# Minibinder design against a bacterial DUF2513 domain-containing protein

Target sequence: MKRDWDVIRKILLKVESLPTDDSQVDSTEFEDRGIPNEVAAYHMALLQEAGIIEGGGRKGSSSPYRFAFRLTWQGHELLDQIRRDTVWAAIKARLMQSGVDASVEAVRLAASSLLKQMLD

Starting minibinder: SEEEEEELEERFKEVVRTTSYLLYELAVKESGLTDLEKIKSHLKVDLADFIREMVGVIYETIGKKSPERYERYAKIFAETAEEELEIYIAELQ

Here is the predicted structure of the unmutated complex.
């Protein structure tokens, strides 16, 4: 199974949204978003091994289950970088469509286009 | 869902931070100004214009369908862009 960065991003965002109490994100919670439990559990295991999230679970070929209760410091840094890279890529694509060097006016047009897409 | 809307709000804030930062960088570059107080005054005008235009875009996109979402995102835009200006100015010093 290959790493799916969209799945990773969704896991990180969900874990970031947790309060500081006893709450947690379970690998089963992504099924209503079209992400099977085994896919979410696989990615959560990788993220834990890489020191990106803290959590636990069981290693079972028949019934994987994992949970996470916080992002590590490195996990917060990774999510911040993913957000910046995603937004930067979208802005650069819009500026390239205009065919001109970056300018105040070009940024305002790119922002307008991006906000419309996000909210529509 | 509330969770999807919270995620959208966080992505929206990041768009505002990134586009505001670029706007301020380019506005300073295009102005040719080097005096900090003149830069601050210039950027406040740029921020006001940016907020007015983008709040208008938000209104045209969602204002009739959901006045509550319009007011929320307009507030987020203005507050986030203002916060980014404060950070940008602090970094110039």

All structures and effects on binding described here were predicted by computer, not measured.

## Design 1: F50L

F50L weakened predicted affinity. In the binder's second helix, Phe50 had packed against target Arg108 and Ala111, whereas leucine only grazed Arg108. The smaller side chain probably could not span that surface, and new contacts elsewhere did not compensate. The starting sequence remained the working design.

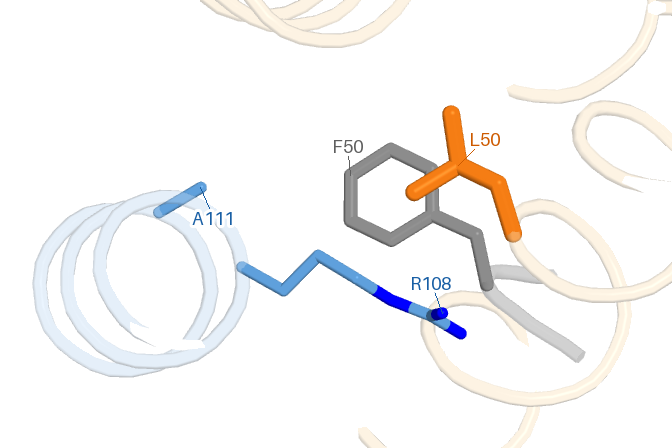
F50L beside target Arg108 and Ala111, with the old side chain in gray, the new one in orange and target residues in blue. Throughout, dashed lines are the polar contacts of just the one model drawn; some don't hold up in repeat predictions, and the text doesn't count them.

## Design 2: T18I/L26F

T18I/L26F appeared beneficial to modelled binding. Both changes lay in the binder's first helix. Ile18 kept threonine's contacts with target Val87 and Ile91 and added Trp88. Phe26 kept leucine's contacts with target Ala102 and Ser103 and also reached Val104 and Val107. Fuller coverage of hydrophobic surface plausibly explained the gain, though neither change was tested alone. This became the working design.

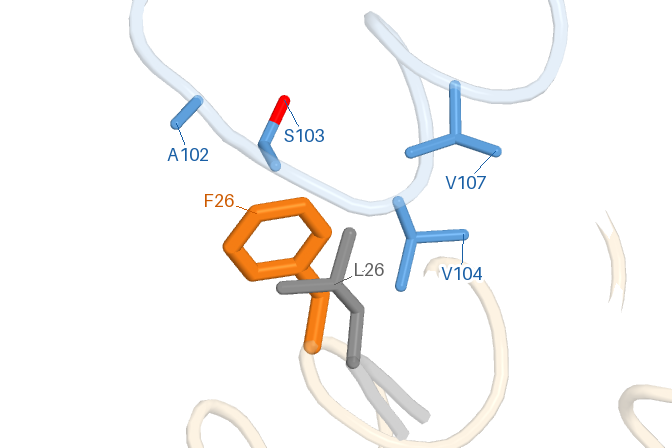
L26F with target Ala102, Ser103, Val104 and Val107.

## Design 3: E7F/E30Y

The predicted binding outlook for E7F/E30Y was negative. In the first helix, Phe7 still touched target Leu13 but could not form glutamate's salt bridge to target Arg83. Binder Glu30 had lain against target Ser103 and Val104, hydrogen bonding to the Val104 backbone; tyrosine gave this up for a bond to the Ala102 backbone. Either loss could have mattered, and the pair was dropped.

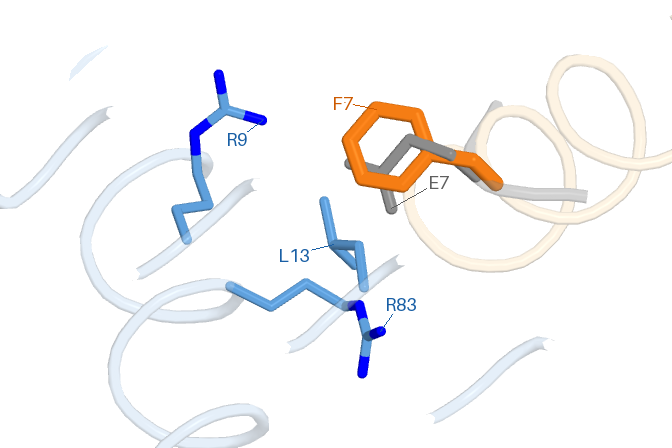
E7F with target Arg9, Leu13 and Arg83.

## Design 4: K44R/K75R

With K44R/K75R, the binder was expected to bind about as well as the working design. These positions, in its second and third helices, made no lasting target contact as lysine or arginine. Preserving charge away from the interface probably altered little, and the lysines stayed.

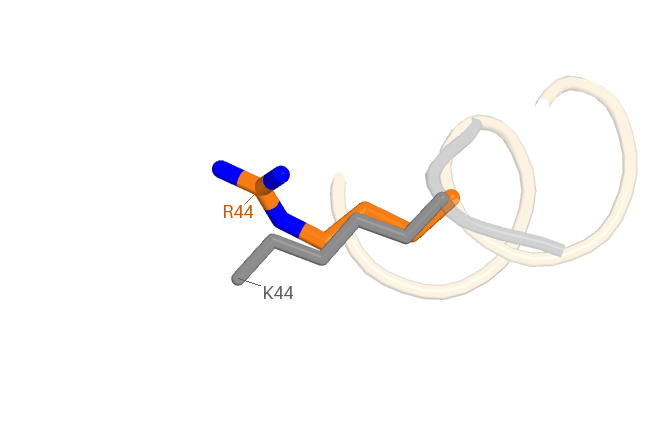
K44R, with no target residue near enough to draw.

## Design 5: T61I

T61I left predicted affinity essentially as it was. Thr61, in the binder's second helix, had rested on target Leu119, and isoleucine also reached Lys116 and Asp120. Those additions were charged residues at the end of the target chain, which may have offered little hydrophobic burial. Threonine was retained.

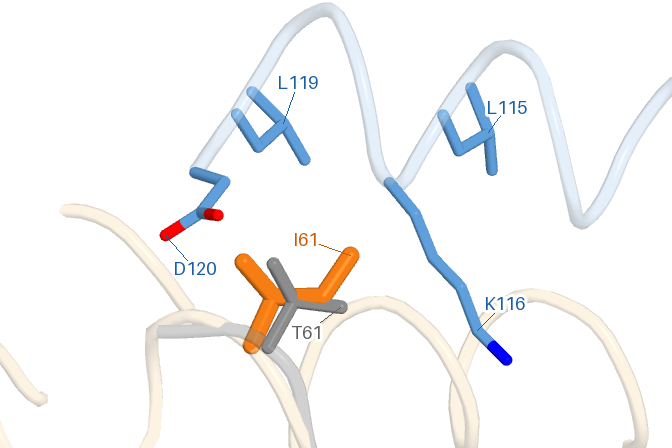
T61I with target Leu115, Lys116, Leu119 and Asp120.

## Design 6: L23F

L23F appeared inconsequential for modelled binding. Leu23, in the first helix, had touched target Val104 and Arg108. Phenylalanine kept only Val104, and binder Phe50 lost contact with target Ala111. The site seemed to tolerate a ring without profiting from it, so leucine stayed.

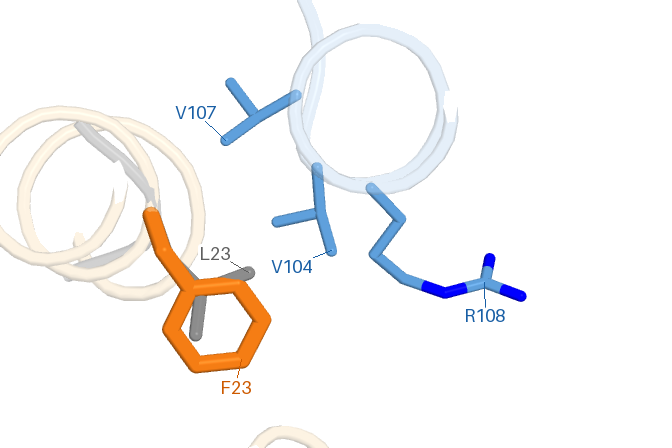
L23F with target Val104, Val107 and Arg108.

## Design 7: I76M

The predicted outlook for I76M was neutral. Neither side chain engaged the target steadily from this third-helix position. Elsewhere, binder Glu14 traded packing on target Arg83 for a salt bridge to Arg84, with no evident net benefit. The change was not kept.

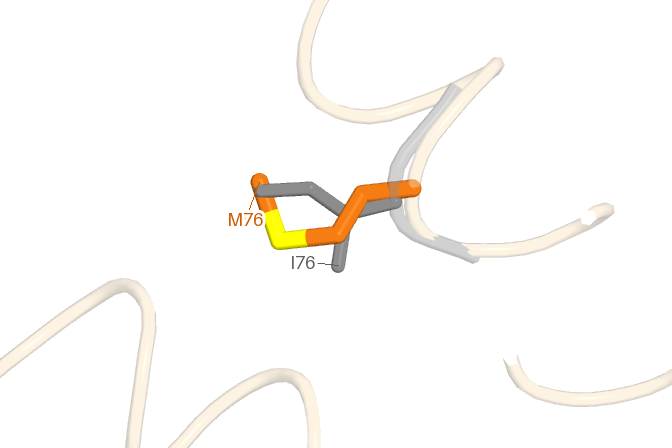
I76M, with no target residue within drawing range.

## Design 8: I18D

I18D made the binder bind worse in the prediction. Ile18 had covered target Val87, Trp88 and Ile91; aspartate touched Arg84 and Val87 and left Trp88 and Ile91 behind. The salt bridge from binder Glu7 to target Arg83 also disappeared. A short, charged side chain probably suited this hydrophobic patch poorly, and isoleucine was retained.

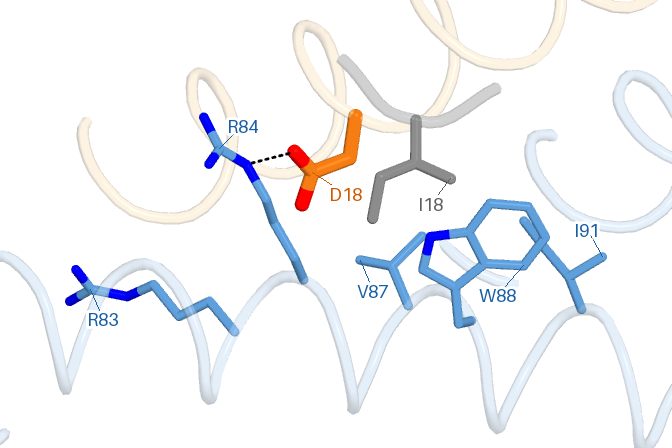
I18D with target Arg83, Arg84, Val87, Trp88 and Ile91.

## Design 9: T19Y/L22M

T19Y/L22M lowered predicted affinity. In the first helix, Thr19 had sat against target Ile91 and Ala111, while tyrosine left Ile91 and touched Ala110, Ala111 and Leu114. Met22 kept leucine's contacts with target Trp88 and Val107 and added Ile91. Binder Glu7 and Glu10 both lost target Arg83. The large ring may have crowded the helices, but its effect could not be separated from methionine's. Both changes were dropped.

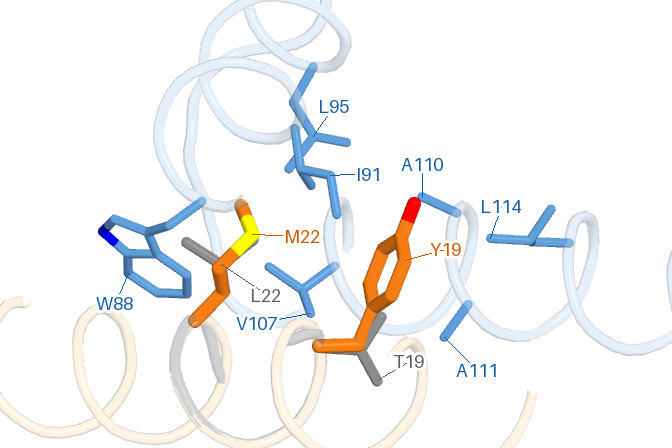
T19Y/L22M, with the old binder laid onto the new pose, beside target Trp88, Ile91, Val107, Ala110, Ala111 and Leu114.

## Design 10: E3R

E3R appeared to make little difference to computed binding. Near the binder's N-terminus, Glu3 had only brushed target Lys14 and Ser17. Arginine packed against Ser17 but brought its positive charge close to Lys14. These effects may have offset each other, and the working design was unchanged.

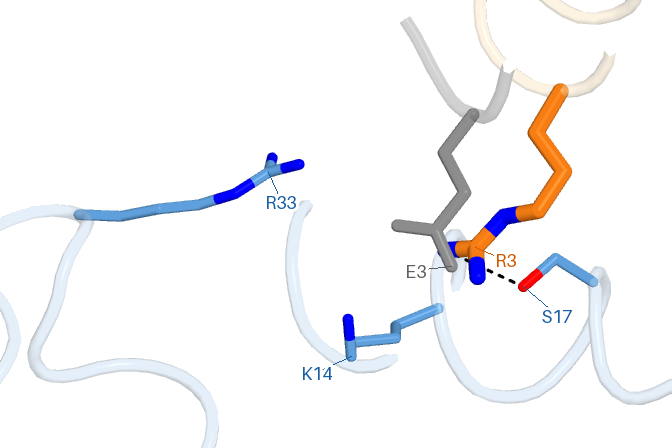
E3R with target Lys14, Ser17 and Arg33.

## Design 11: V15A/F26L

The binding outlook for V15A/F26L was predicted to be neutral. In the first helix, Ala15 kept target Met118 but lost valine's contacts with Val87 and Leu114. Returning binder position 26 to leucine gave up target Val104 and Val107. The contacts did not explain why so much lost packing was tolerated, and the result cautioned against crediting Phe26 for the gain in design 2. Neither change was adopted.

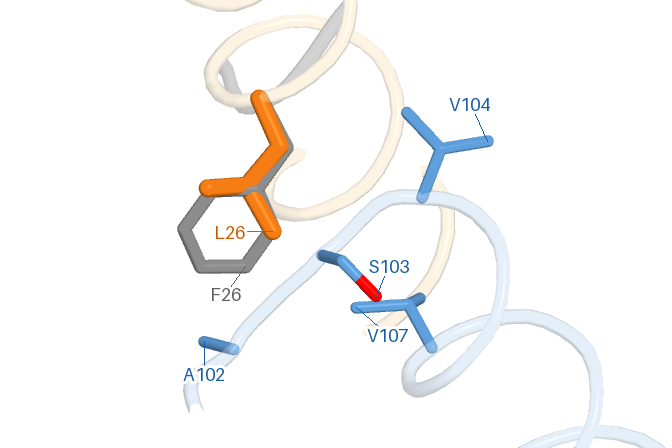
F26L with target Ala102, Ser103, Val104 and Val107.

## Design 12: E3Y/Y73F

E3Y/Y73F was predicted to make the binder bind better. Where glutamate had made only glancing contact, Tyr3 packed against target Glu16 and Ser17 and hydrogen bonded to Glu16 and the Leu13 backbone. In the third helix, Phe73 kept tyrosine's contact with target Leu119 while shedding a polar hydroxyl. The new bonds offered the more visible explanation, but the changes were not separated. Both entered the working design.

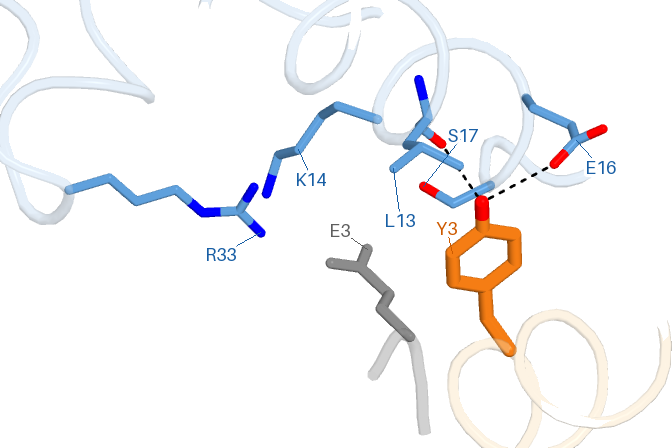
E3Y with target Leu13, Lys14, Glu16, Ser17 and Arg33.

## Design 13: E7Y/T19R

E7Y/T19R sharply weakened predicted affinity. Tyr7 lost glutamate's hold on target Leu13 and Arg83. Arg19 left target Ile91 and placed a long, charged side chain against Ala111 and Leu114. The binder shifted on the target, and its Tyr3 lost its hydrogen bonds. As in design 9, enlarging position 19 may have disturbed the fit, though the missing salt bridge could also have contributed. The pair was discarded.

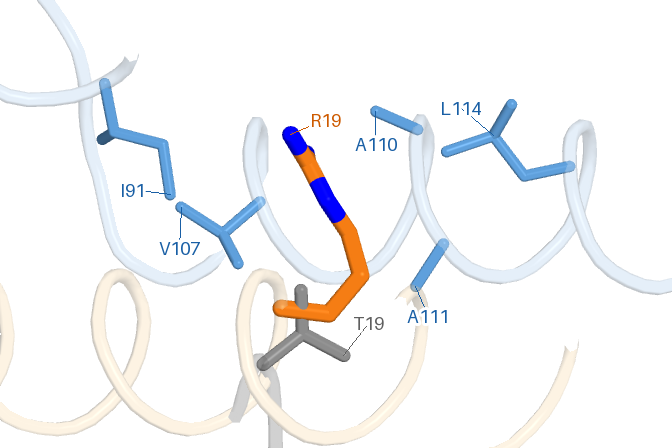
T19R with target Ile91, Val107, Ala110, Ala111 and Leu114.

## Design 14: I58Y

I58Y appeared strongly detrimental to modelled binding. Both side chains touched target Leu119 from the binder's second helix. New contacts formed nearby with target Leu115 and Lys116, but the distant binder Tyr3 lost its bonds to target Leu13 and Glu16. The bulkier ring may have forced an adjustment across the interface, although the local contacts did not explain the size of the loss. Isoleucine stayed.

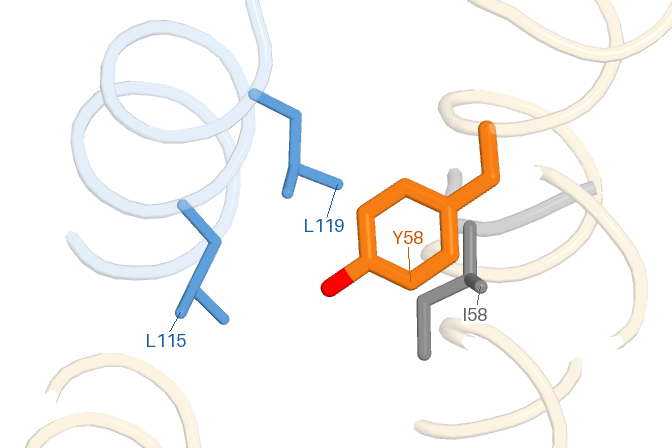
I58Y with target Leu115 and Leu119.

## Design 15: E14M/L22E

The predicted outlook for E14M/L22E was strongly negative. In the first helix, Met14 kept target Val87 and exchanged Arg83 for Arg84. Glu22 touched the same target residues as leucine, Trp88 and Val107, while binder Tyr3 lost its bond to target Glu16. Burying a carboxylate against nonpolar groups is costly, which made Glu22 the likelier cause, though it was not tested alone. Neither change was kept.

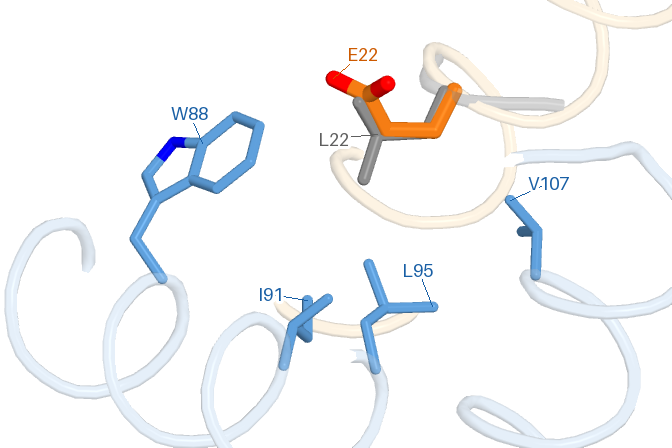
L22E with target Trp88, Ile91, Leu95 and Val107.

## Design 16: F73E

With F73E, the binder was expected to bind far worse. Phe73 had packed on target Leu119, but the glutamate variant could not be placed reliably on the target, so its contacts were unknown. Since both tyrosine and phenylalanine had served here, the charge may have disrupted packing against the target or within the binder. Phenylalanine was retained.

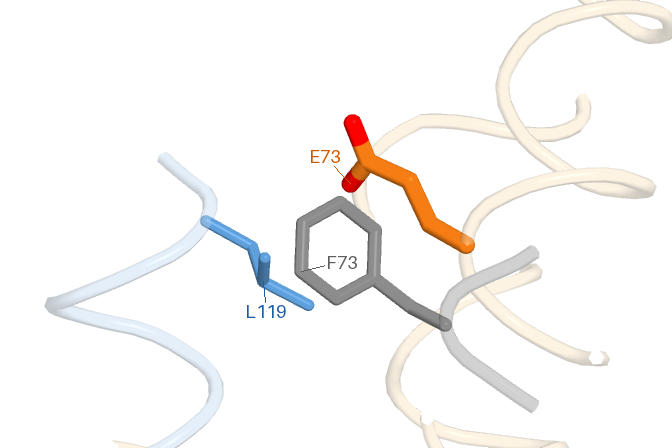
F73E beside target Leu119, with the variant laid onto the earlier design's pose.

## Design 17: Y21H/F26M

Y21H/F26M reduced predicted affinity. In the first helix, Tyr21 had just reached target Trp88, and histidine made no consistent contact. Met26 kept target Ser103 and Val104 but touched Ala102 in place of Val107. Because leucine had been tolerated at position 26 in design 11, losing that ring was not a clear explanation, and His21 may have contributed. Both changes were dropped.

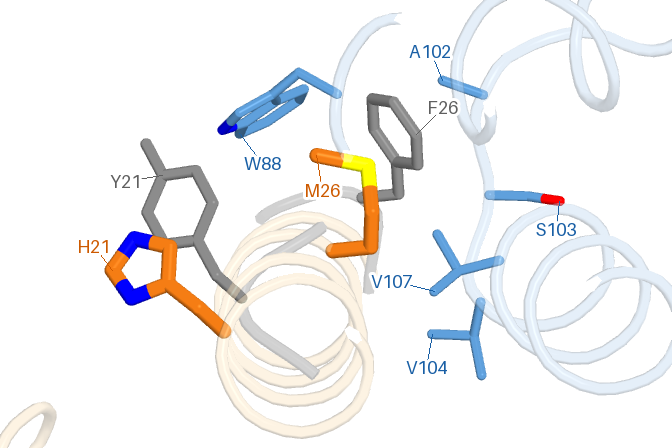
Y21H/F26M with target Trp88, Ala102, Ser103, Val104 and Val107.

## Design 18: M54F/R69G

M54F/R69G appeared detrimental to computed binding. In the second helix, Phe54 kept methionine's contacts with target Ala111, Ser112 and Leu115 and added Arg108, which binder Phe50 lost. Gly69 removed a faint contact with target Leu119, and binder Tyr3 lost its hydrogen bonds. The rigid ring may have crowded its neighbor, or glycine may have loosened the third helix. The working design stood.

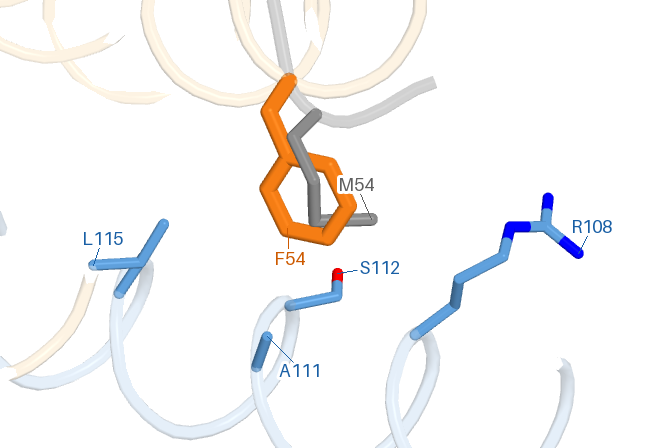
M54F with target Arg108, Ala111, Ser112 and Leu115.

## Design 19: E14L

The predicted binding outlook for E14L was strongly positive. Binder Glu14 had packed against target Arg83 and Val87 without a salt bridge in the working design. Leucine kept both contacts and added Arg84. It probably matched the valine and the nonpolar stems of the arginines better than a carboxylate did, which also supported suspecting Glu22 over Met14 in design 15. The change was kept.

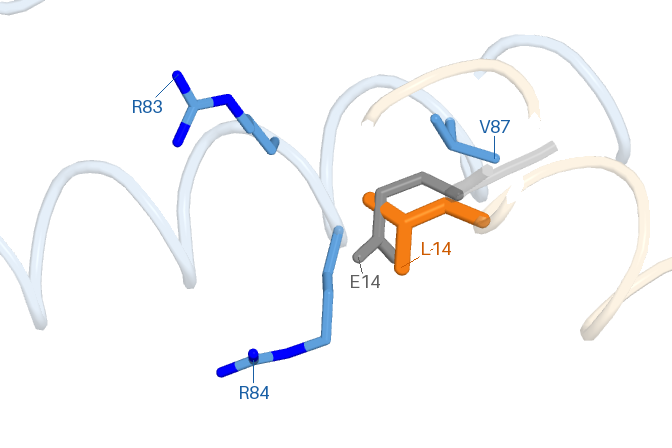
E14L with target Arg83, Arg84 and Val87.

## The final design

Design 19 was the best overall, carrying E3Y/E14L/T18I/L26F/Y73F. It was predicted to bind far better than the starting minibinder, with a confidently modelled interface.

Final sequence: SEYEEEELEERFKLVVRITSYLLYEFAVKESGLTDLEKIKSHLKVDLADFIREMVGVIYETIGKKSPERYERFAKIFAETAEEELEIYIAELQ

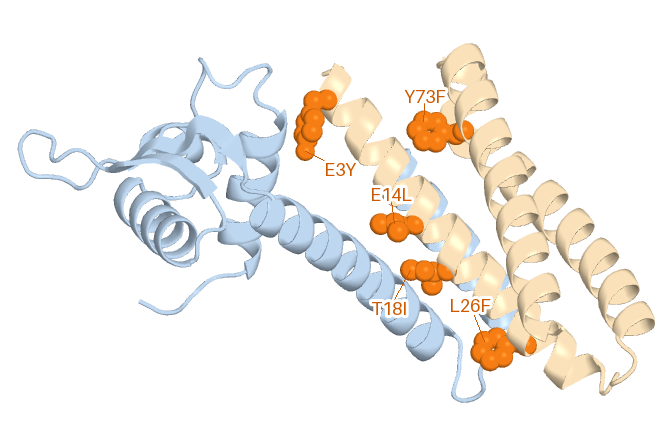
The final complex, with the target in pale blue, the binder in pale orange and side chains that differ from the start as orange spheres.

## What the target wants from a binder

The predictions favored a hydrophobic face along the binder's first helix. Leu14, against target Arg83, Arg84 and Val87, was the only gain traced to a single change. Ile18 and Leu22 continued that face over target Trp88, with small Thr19 against Ile91 and Ala111. Phe26 covered the target from Ala102 to Val107, although leucine was tolerated there alongside Ala15.

On the target's last helix, the predictions favored binder Phe50 over leucine against Arg108 and Ala111, and Ile58 over tyrosine against Leu119. The best design also kept flexible Met54 on target Leu115 and an aromatic ring at binder position 73 on Leu119.

Polar contacts framed this core: binder Tyr3 with target Leu13 and Glu16, binder Glu7 and Glu10 with target Arg83, binder Glu30 with the target's Val104 backbone, and binder Glu53 with target Arg108. Their individual contributions were not established.

The predictions argued against acidic side chains at binder positions 18 and 73 and, less directly, 22. Designs with bulky residues at 19 or 54, or rings at 7, also fared worse, always with a second change present. The substitutions tried at 23, 44, 61, 75 and 76 made little predicted difference. Overall, the models favored nonpolar side chains sized to the target's hydrophobic surface, and extra contacts alone did not ensure a gain.